# Reading the interface of a minibinder against 3'-phosphatase, 5'-polynucleotide kinase

Target, 3'-phosphatase, 5'-polynucleotide kinase (possibly a single domain): MAKLSGGLNNWYVVPVKHPQRKEQEPYQAECEDIIQALGMTFDEGCAFKALWRNAAARMGNGKPGNTAVYDAEKLVHYANRILAKEKLASELFPDPATNVNTVGSYWHHTNNGKPHFTKEFSFIEIVYKDERDEIYSYNFNQLSEIKWNWVHRYRITY

Starting binder, a helical minibinder of 91 residues: GLDLEKVEELDRWAEEAIENGMDLEEIVAILRKRVIEFAMETKDPETREKLRLLAYDILFRQIAMREEGVPDEEIKEAIYFVIKRLYYIAQ

The two are predicted to dock like this:
């Protein structure tokens, strides 16, 4: 009962009766817990809440005063903000190593060799093949310190 | 988590920088640099990801607000949300 930001408002709590993992006991999922665990951005969290409470309403657990149209409009609003951010990120920070430019960019796997970087970045995260549990961080000026033949995957933050 | 003392130092710096009329681009650059330094130093993957995304959010908020015609002084106040988020992450 300690998680009241969604708990007393039942439309942000749902019982998960058949968890995907066999060993997981049924549990009560709270919308805010998932937002926090994934580190969602503000816009992502707002879009997620709109989806969540609209689905809750169809199950008979809706937020008083909300309509399906209202929640759909909120979802569209925050989705447009997410899209605008992704388009801007793609324009400002194109990644020449891949086709994908997103806020929260994807890990890139290398086949032994330094990627071609056409734009300076704030830092790069490296996971080496023989130390898969460790993440090493380098700034743009430290690219020569990276043992590229041993890199399993990397991620750029502009 | 984050070193709370370092977050408090950045908080004081940001407040003073805004009061002294520091240029918006300079404030954004310094805030992003500090957040990225926090991200590079953090061992916890969840915290690191929040910080990485926060660094992007700072930049995109500035650009989006300018494109909408928001005056720079108002953008400076809005960007102060970074400090609030850092206290949250420091818990």
């Amino acid at each position: 009962m300690a998680k009241l930001s969604g708990g007393l408002n039942n439309w942000y709590v749902v019982p998960v009766k058949h968890p995907q993992r066999k060993e997981q006991e049924p549990y009560q999922a709270e919308c805010e817990d998932i937002i926090q665990a994934l580190g969602m951005t503000f816009d992502e969290g707002c879009a997620f809440k709109a989806l969540w409470r609209n689905a809750a309403a169809r199950m008979g657990n809706g937020k008083p005063g909300n309509t399906a149209v209202y929640d759909a409009e909120k979802l569209v609003h925050y989705a447009n903000r997410i899209l605008a951010k992704e388009k801007l990120a793609s324009e400002l920070f194109p990644d020449p190593a891949t086709n994908v430019n997103t806020v929260g960019s994807y890990w890139h796997h290398t086949n032994n060799g330094k990627p071609h970087f056409t734009k300076e970045f704030s830092f790069i995260e490296i996971v080496y093949k023989d130390e898969r549990d460790e993440i090493y961080s380098y700034n743009f000026n430290q690219l020569s310190e990276i043992k590229w033949n041993w890199v399993h995957r990397y991620r750029i933050t502009y | 988590g984050l070193d709370l003392e370092k977050v408090e130092e950045l908080d004081r710096w940001a407040e003073e920088a805004i009061e002294n009329g520091m240029d918006l681009e300079e404030i954004v650059a310094i805030l992003r640099k500090r957040v990225i330094e926090f991200a590079m130093e953090t061992k916890d993957p969840e915290t690191r990801e929040k910080l990485r995304l926060l660094a992007y959010d700072i930049l995109f908020r500035q650009i989006a607000m300018r494109e909408e015609g928001v005056p720079d002084e108002e953008i400076k106040e809005a960007i102060y949300f970074v400090i609030k988020r850092l206290y949250y992450i420091a818990q």

The site on the target has a helical part, which mixes hydrophobic residues (Phe42, Leu88, Leu92) with polar and charged ones (Gln36, Asp43, Arg81, Lys85), and a strand part that includes Phe123, Glu125 and Arg155.

Nothing here is measured: the structures are computed, and each edit's effect is inferred from the predicted interface. Every round starts from the best sequence so far, the working design.

## Round 1

Arginine 32 to valine in binder helix 2 comes with leucine 59 to arginine and isoleucine 63 to valine in helix 3. The starting binder can't be placed reliably on the target, so the old residues have no assignable partners.

By the model's reckoning, this variant is a weaker binder than the working design, and it is dropped. Its placement is also uncertain, so contacts don't explain the loss.

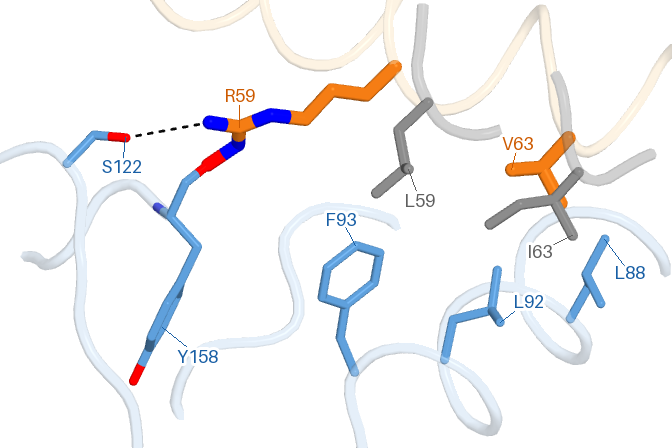
Isoleucine 63 to valine and leucine 59 to arginine, with old side chains gray, new ones orange, and target residues including Leu88, Leu92 and Phe93 blue. Each close-up shows one of several predicted models, with close polar atoms joined by dashes; a bond that most other predictions lack is treated as absent in the text.

## Round 2

The edit is tyrosine 56 to glutamate in helix 3, replacing a ring whose partners are unknown. The model suggests that this leaves affinity lower than before, so it is set aside. No dependable binding mode emerges to say why.

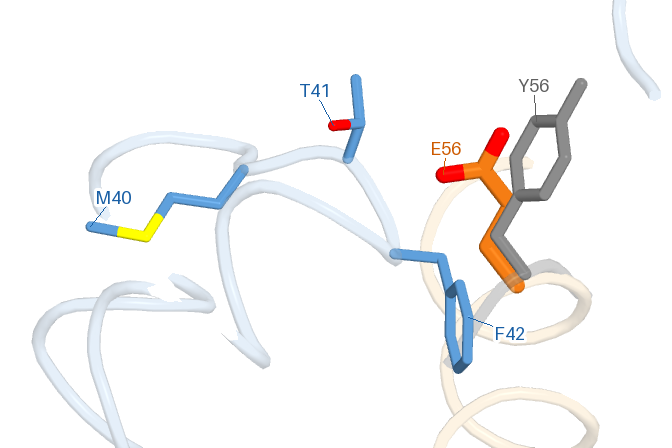
Tyrosine 56 to glutamate near target Met40, Thr41 and Phe42, with the old binder overlaid on the new pose.

## Round 3

Isoleucine 63 to tyrosine enlarges a helix 3 side chain with no established contacts. Introduce it and what you get is essentially no shift in predicted binding. The docking remains unresolved, and isoleucine stays.

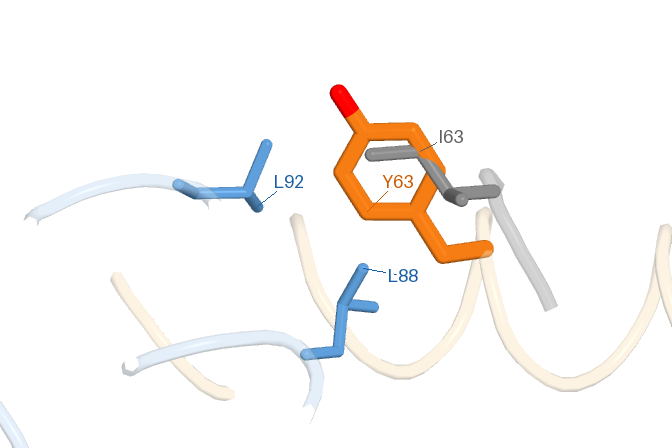
Isoleucine 63 to tyrosine, with target Leu88 and Leu92.

## Round 4

Helix 3 takes arginine 48 to glutamate, arginine 52 to alanine and phenylalanine 60 to isoleucine, none at a position with known partners. Following these edits, the complex is predicted to be less stable, and they are discarded. Without a trustworthy structure or separate tests, no single edit can be blamed.

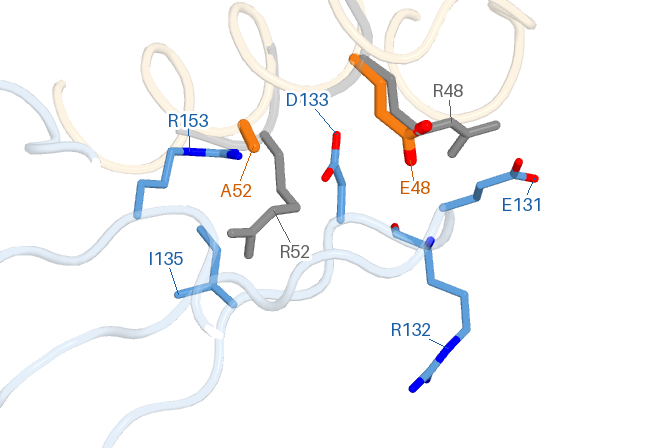
Arginine 52 to alanine and arginine 48 to glutamate, overlaid in the new pose near target Glu131, Arg132, Asp133 and Ile135.

## Round 5

Methionine 40 to threonine in helix 2 joins leucine 53 to histidine and aspartate 57 to tryptophan in helix 3. What the originals touch is unclear. If these edits are made, the binder is expected to bind worse, so none is kept. The geometry is too uncertain to supply a cause.

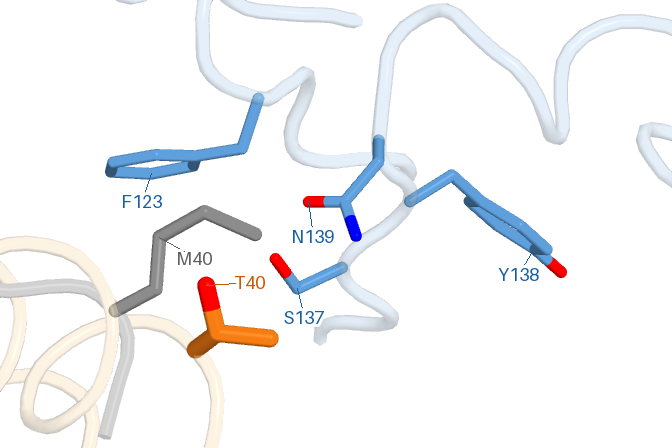
Methionine 40 to threonine, with target Phe123, Ser137, Tyr138 and Asn139.

## Round 6

Arginine 52 to glutamate reverses a helix 3 charge whose surroundings on the target are undefined. In the prediction, this disfavors binding, and arginine stays. Both variants that remove binder Arg52 lose ground, hinting that it is useful, though neither gives reliable contacts.

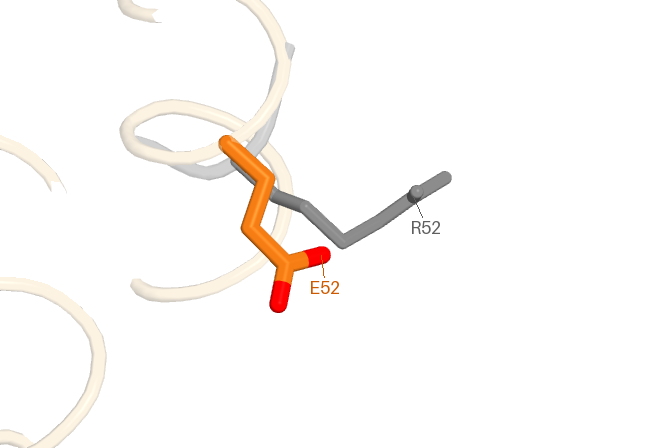
Arginine 52 to glutamate, overlaid in the new pose, with no target residue near enough to draw.

## Round 7

Arginine 32 to lysine keeps the charge at this helix 2 position, still without assigned partners. The model rates the lysine variant a weaker binder, and it is dropped. Charge alone may not be enough here, but no settled complex backs that inference.

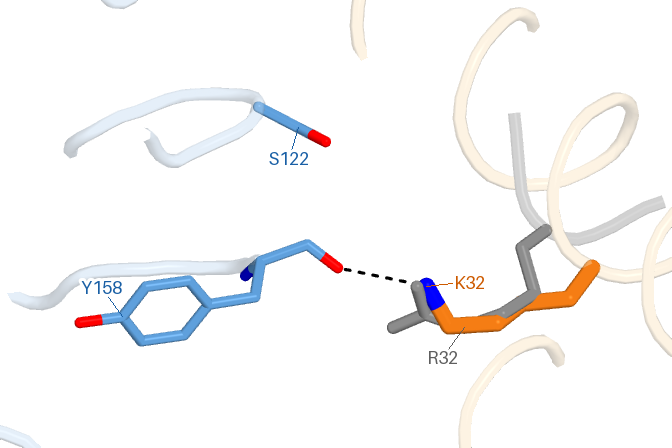
Arginine 32 to lysine, with target Ser122 and Tyr158.

## Round 8

Arginine 61 to glutamine, in helix 3, swaps a positive side chain with undetermined contacts for a shorter, neutral one. The model suggests that this leaves affinity higher than before, and the variant becomes the working design.

The binder now docks convincingly. Its Gln61 rests against target Phe42 and hydrogen bonds to target Asp43 and Lys85. An amide both donates and accepts hydrogen bonds, so it can serve an acidic and a basic neighbor at once. Arginine could pair with Asp43, but would probably be repelled by the target's Lys85 and Arg81.

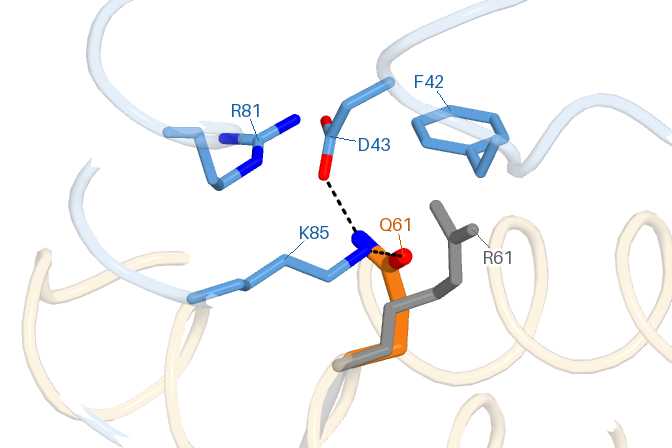
Arginine 61 to glutamine, overlaid in the new pose among target Phe42, Asp43, Arg81 and Lys85.

## Round 9

Leucine 59 to phenylalanine alters a helix 3 residue that makes no consistent contact with the target. Introduce it and you get an improvement in predicted binding, so it carries forward.

Binder Phe59 lies against target Leu92, suggesting that the larger ring reaches hydrophobic surface that leucine misses. Elsewhere, binder Arg85 gains a hydrogen bond to the backbone of target Gly39, which may also contribute.

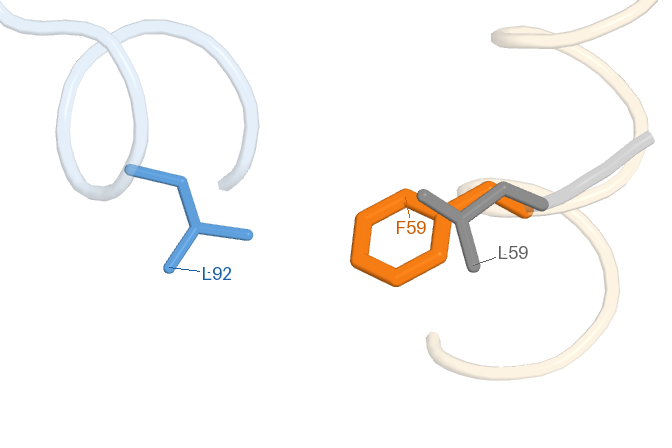
Leucine 59 to phenylalanine, with target Leu92.

## Round 10

Isoleucine 63 to tyrosine returns, now in a design where the isoleucine sits against target Leu88. Following the edit, the modelled complex is less stable, and isoleucine stays.

Tyrosine still meets Leu88, but the salt bridge from binder Asp57 to target Lys85 disappears. The extra bulk may shift helix 3. In round 3 there was perhaps no settled interface for it to disturb.

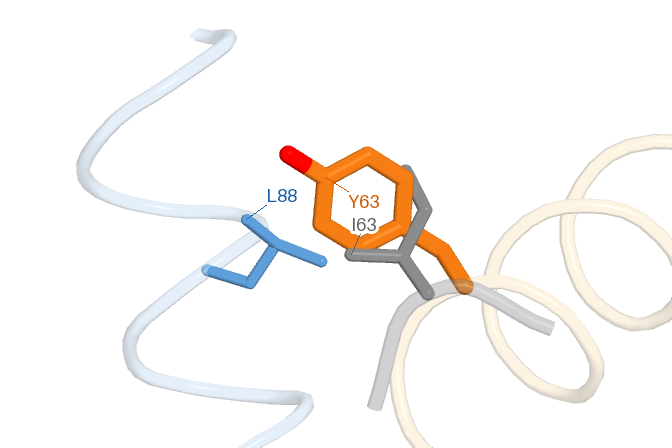
Isoleucine 63 to tyrosine, with target Leu88.

## Round 11

Glutamine 61 to arginine replaces the residue that touches target Phe42 and hydrogen bonds to target Asp43 and Lys85. If this edit is made, the binder is expected to bind far worse, so glutamine is retained.

The model can no longer place the binder reliably, even with its Phe59 present. This mirrors round 8 and supports the idea that a long, positive side chain suits this spot poorly.

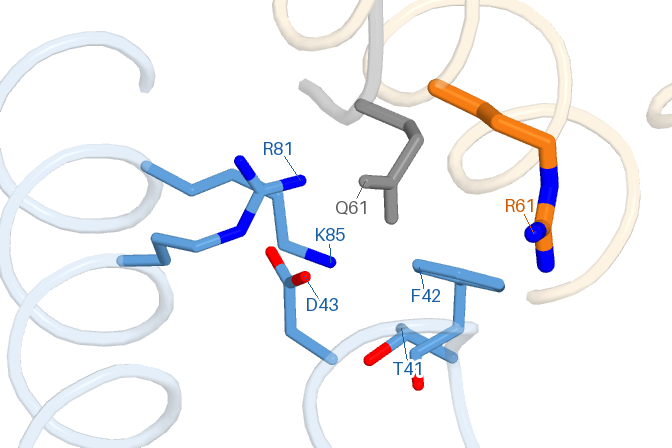
Glutamine 61 to arginine, with target Thr41, Phe42, Asp43, Arg81 and Lys85.

## Round 12

Threonine 42 to glutamate, in a binder loop, accompanies tyrosine 56 to glutamate and phenylalanine 60 to tyrosine in helix 3. Binder Thr42 has no regular partner. Tyr56 lies against target Phe93, Val103, Gly104 and Thr157 and hydrogen bonds to the backbone of target Tyr158. Phe60 contacts target Lys85, Leu88, Ala89, Phe93 and Val103.

Together these edits strongly favor predicted binding, and all three enter the working design.

Binder Glu42 still has no lasting contact, Glu56 only grazes target Phe93, and Tyr60 sits on target Lys85, Leu88 and Ala89. New hydrogen bonds link binder Arg32 to target Ser122 and binder Asp57 to the backbone of target Phe42, while binder Phe59 reaches target Tyr158. Against that, binder Ile36 leaves target Ser122, and binder Asp57 and Gln61 lose their bonds to target Lys85.

The edited residues' own contacts don't explain the gain. The binder may settle into a better overall fit, but no edit can be credited alone. Glu56 by itself fares worse in round 2, so its effect may depend on context, or its companions may outweigh it.

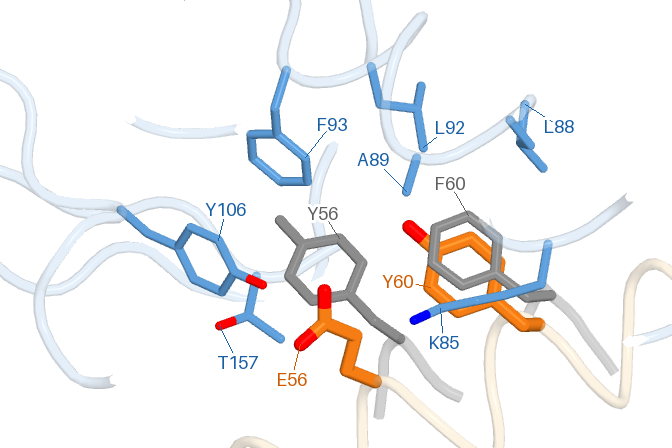
Phenylalanine 60 to tyrosine and tyrosine 56 to glutamate, with target residues including Lys85, Leu88, Ala89 and Phe93.

## Round 13

The edit is arginine 85 to histidine in binder helix 4. The arginine lies along target Gln36 and Gly39, hydrogen bonding to Gln36 and the backbone of target Met40. By the model's reckoning, the histidine variant is a much weaker binder, and it is rejected.

Histidine only brushes Gln36, probably lacking the reach to make arginine's bonds. Binder Glu74 also loses its hydrogen bond to target His77, and relief of its like-charge approach to target Asp43 evidently doesn't compensate.

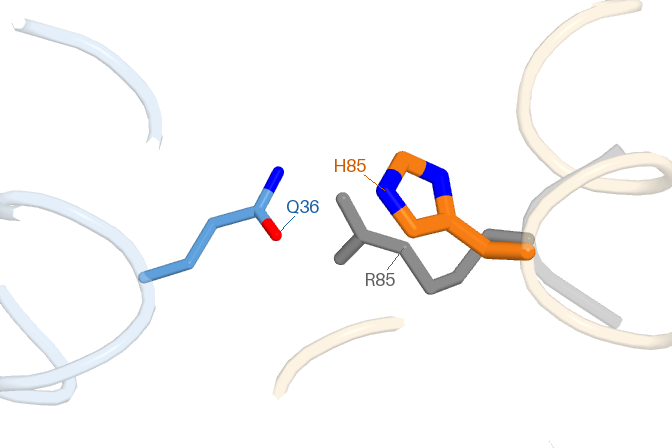
Arginine 85 to histidine, overlaid in the new pose beside target Gln36.

## Round 14

Tyrosine 80 to glutamate changes a helix 4 residue with no persistent target contact. The model suggests that affinity stays about where it was, and tyrosine is kept. Glutamate finds no steady partner either, which likely explains the indifference.

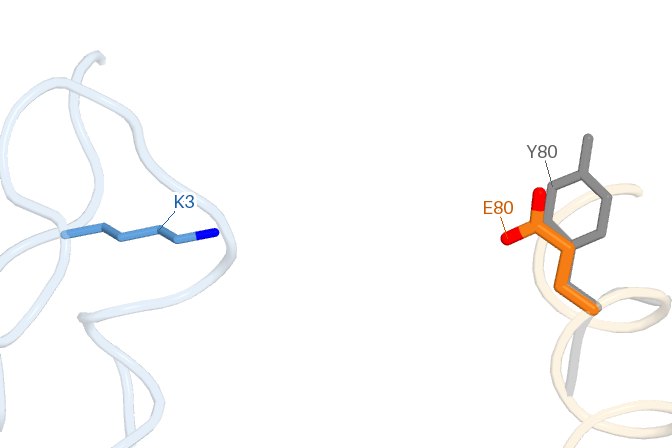
Tyrosine 80 to glutamate, with target Lys3.

## Round 15

Isoleucine 63 to valine trims the helix 3 side chain resting on target Leu88. What you get is no real shift in computed binding, so the working design stands. Valine still touches Leu88, suggesting that a compact aliphatic group is enough.

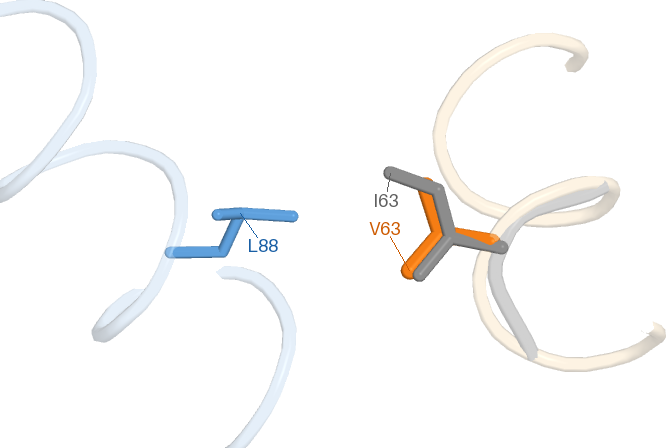
Isoleucine 63 to valine, with target Leu88.

## What this target wants

The best design comes from round 12 and is predicted to bind far better than the start, with a confidently modelled interface. It carries threonine 42 to glutamate, tyrosine 56 to glutamate, leucine 59 to phenylalanine, phenylalanine 60 to tyrosine and arginine 61 to glutamine.

Final sequence: GLDLEKVEELDRWAEEAIENGMDLEEIVAILRKRVIEFAMEEKDPETREKLRLLAEDIFYQQIAMREEGVPDEEIKEAIYFVIKRLYYIAQ

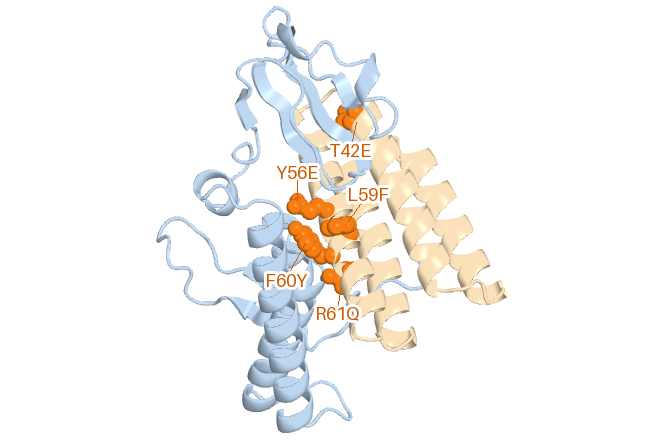
The final complex, with the target pale blue, the binder pale orange and side chains that differ from the start as orange spheres.

The predictions most clearly favor a neutral amide at binder position 61, which ends up against target Phe42 and bonded to target Asp43 and Arg81, and a long hydrogen bond donor, arginine, at binder position 85. They also favor an aromatic ring at 59 for target Leu92 and Tyr158, and isoleucine or valine at 63 for target Leu88. Binder Glu42, Glu56 and Tyr60 are supported only as a set.

Around these, the modelled binder covers target Phe123 with Ile36 and Met40, and target Phe42 with helix 4 residues including Ala78 and Phe81. Salt bridges join binder Arg48 to target Glu125, binder Glu49 to target Arg155, binder Glu68 and Glu74 to target Arg81, and binder Lys84 to target Glu32. None of these binder residues is tested alone.

On the binder, the predictions argue against arginine at 61, histidine at 85 and tyrosine at 63. More tentatively, since those rounds lack a reliable structure, they favor leaving Arg32 and Arg52 in place.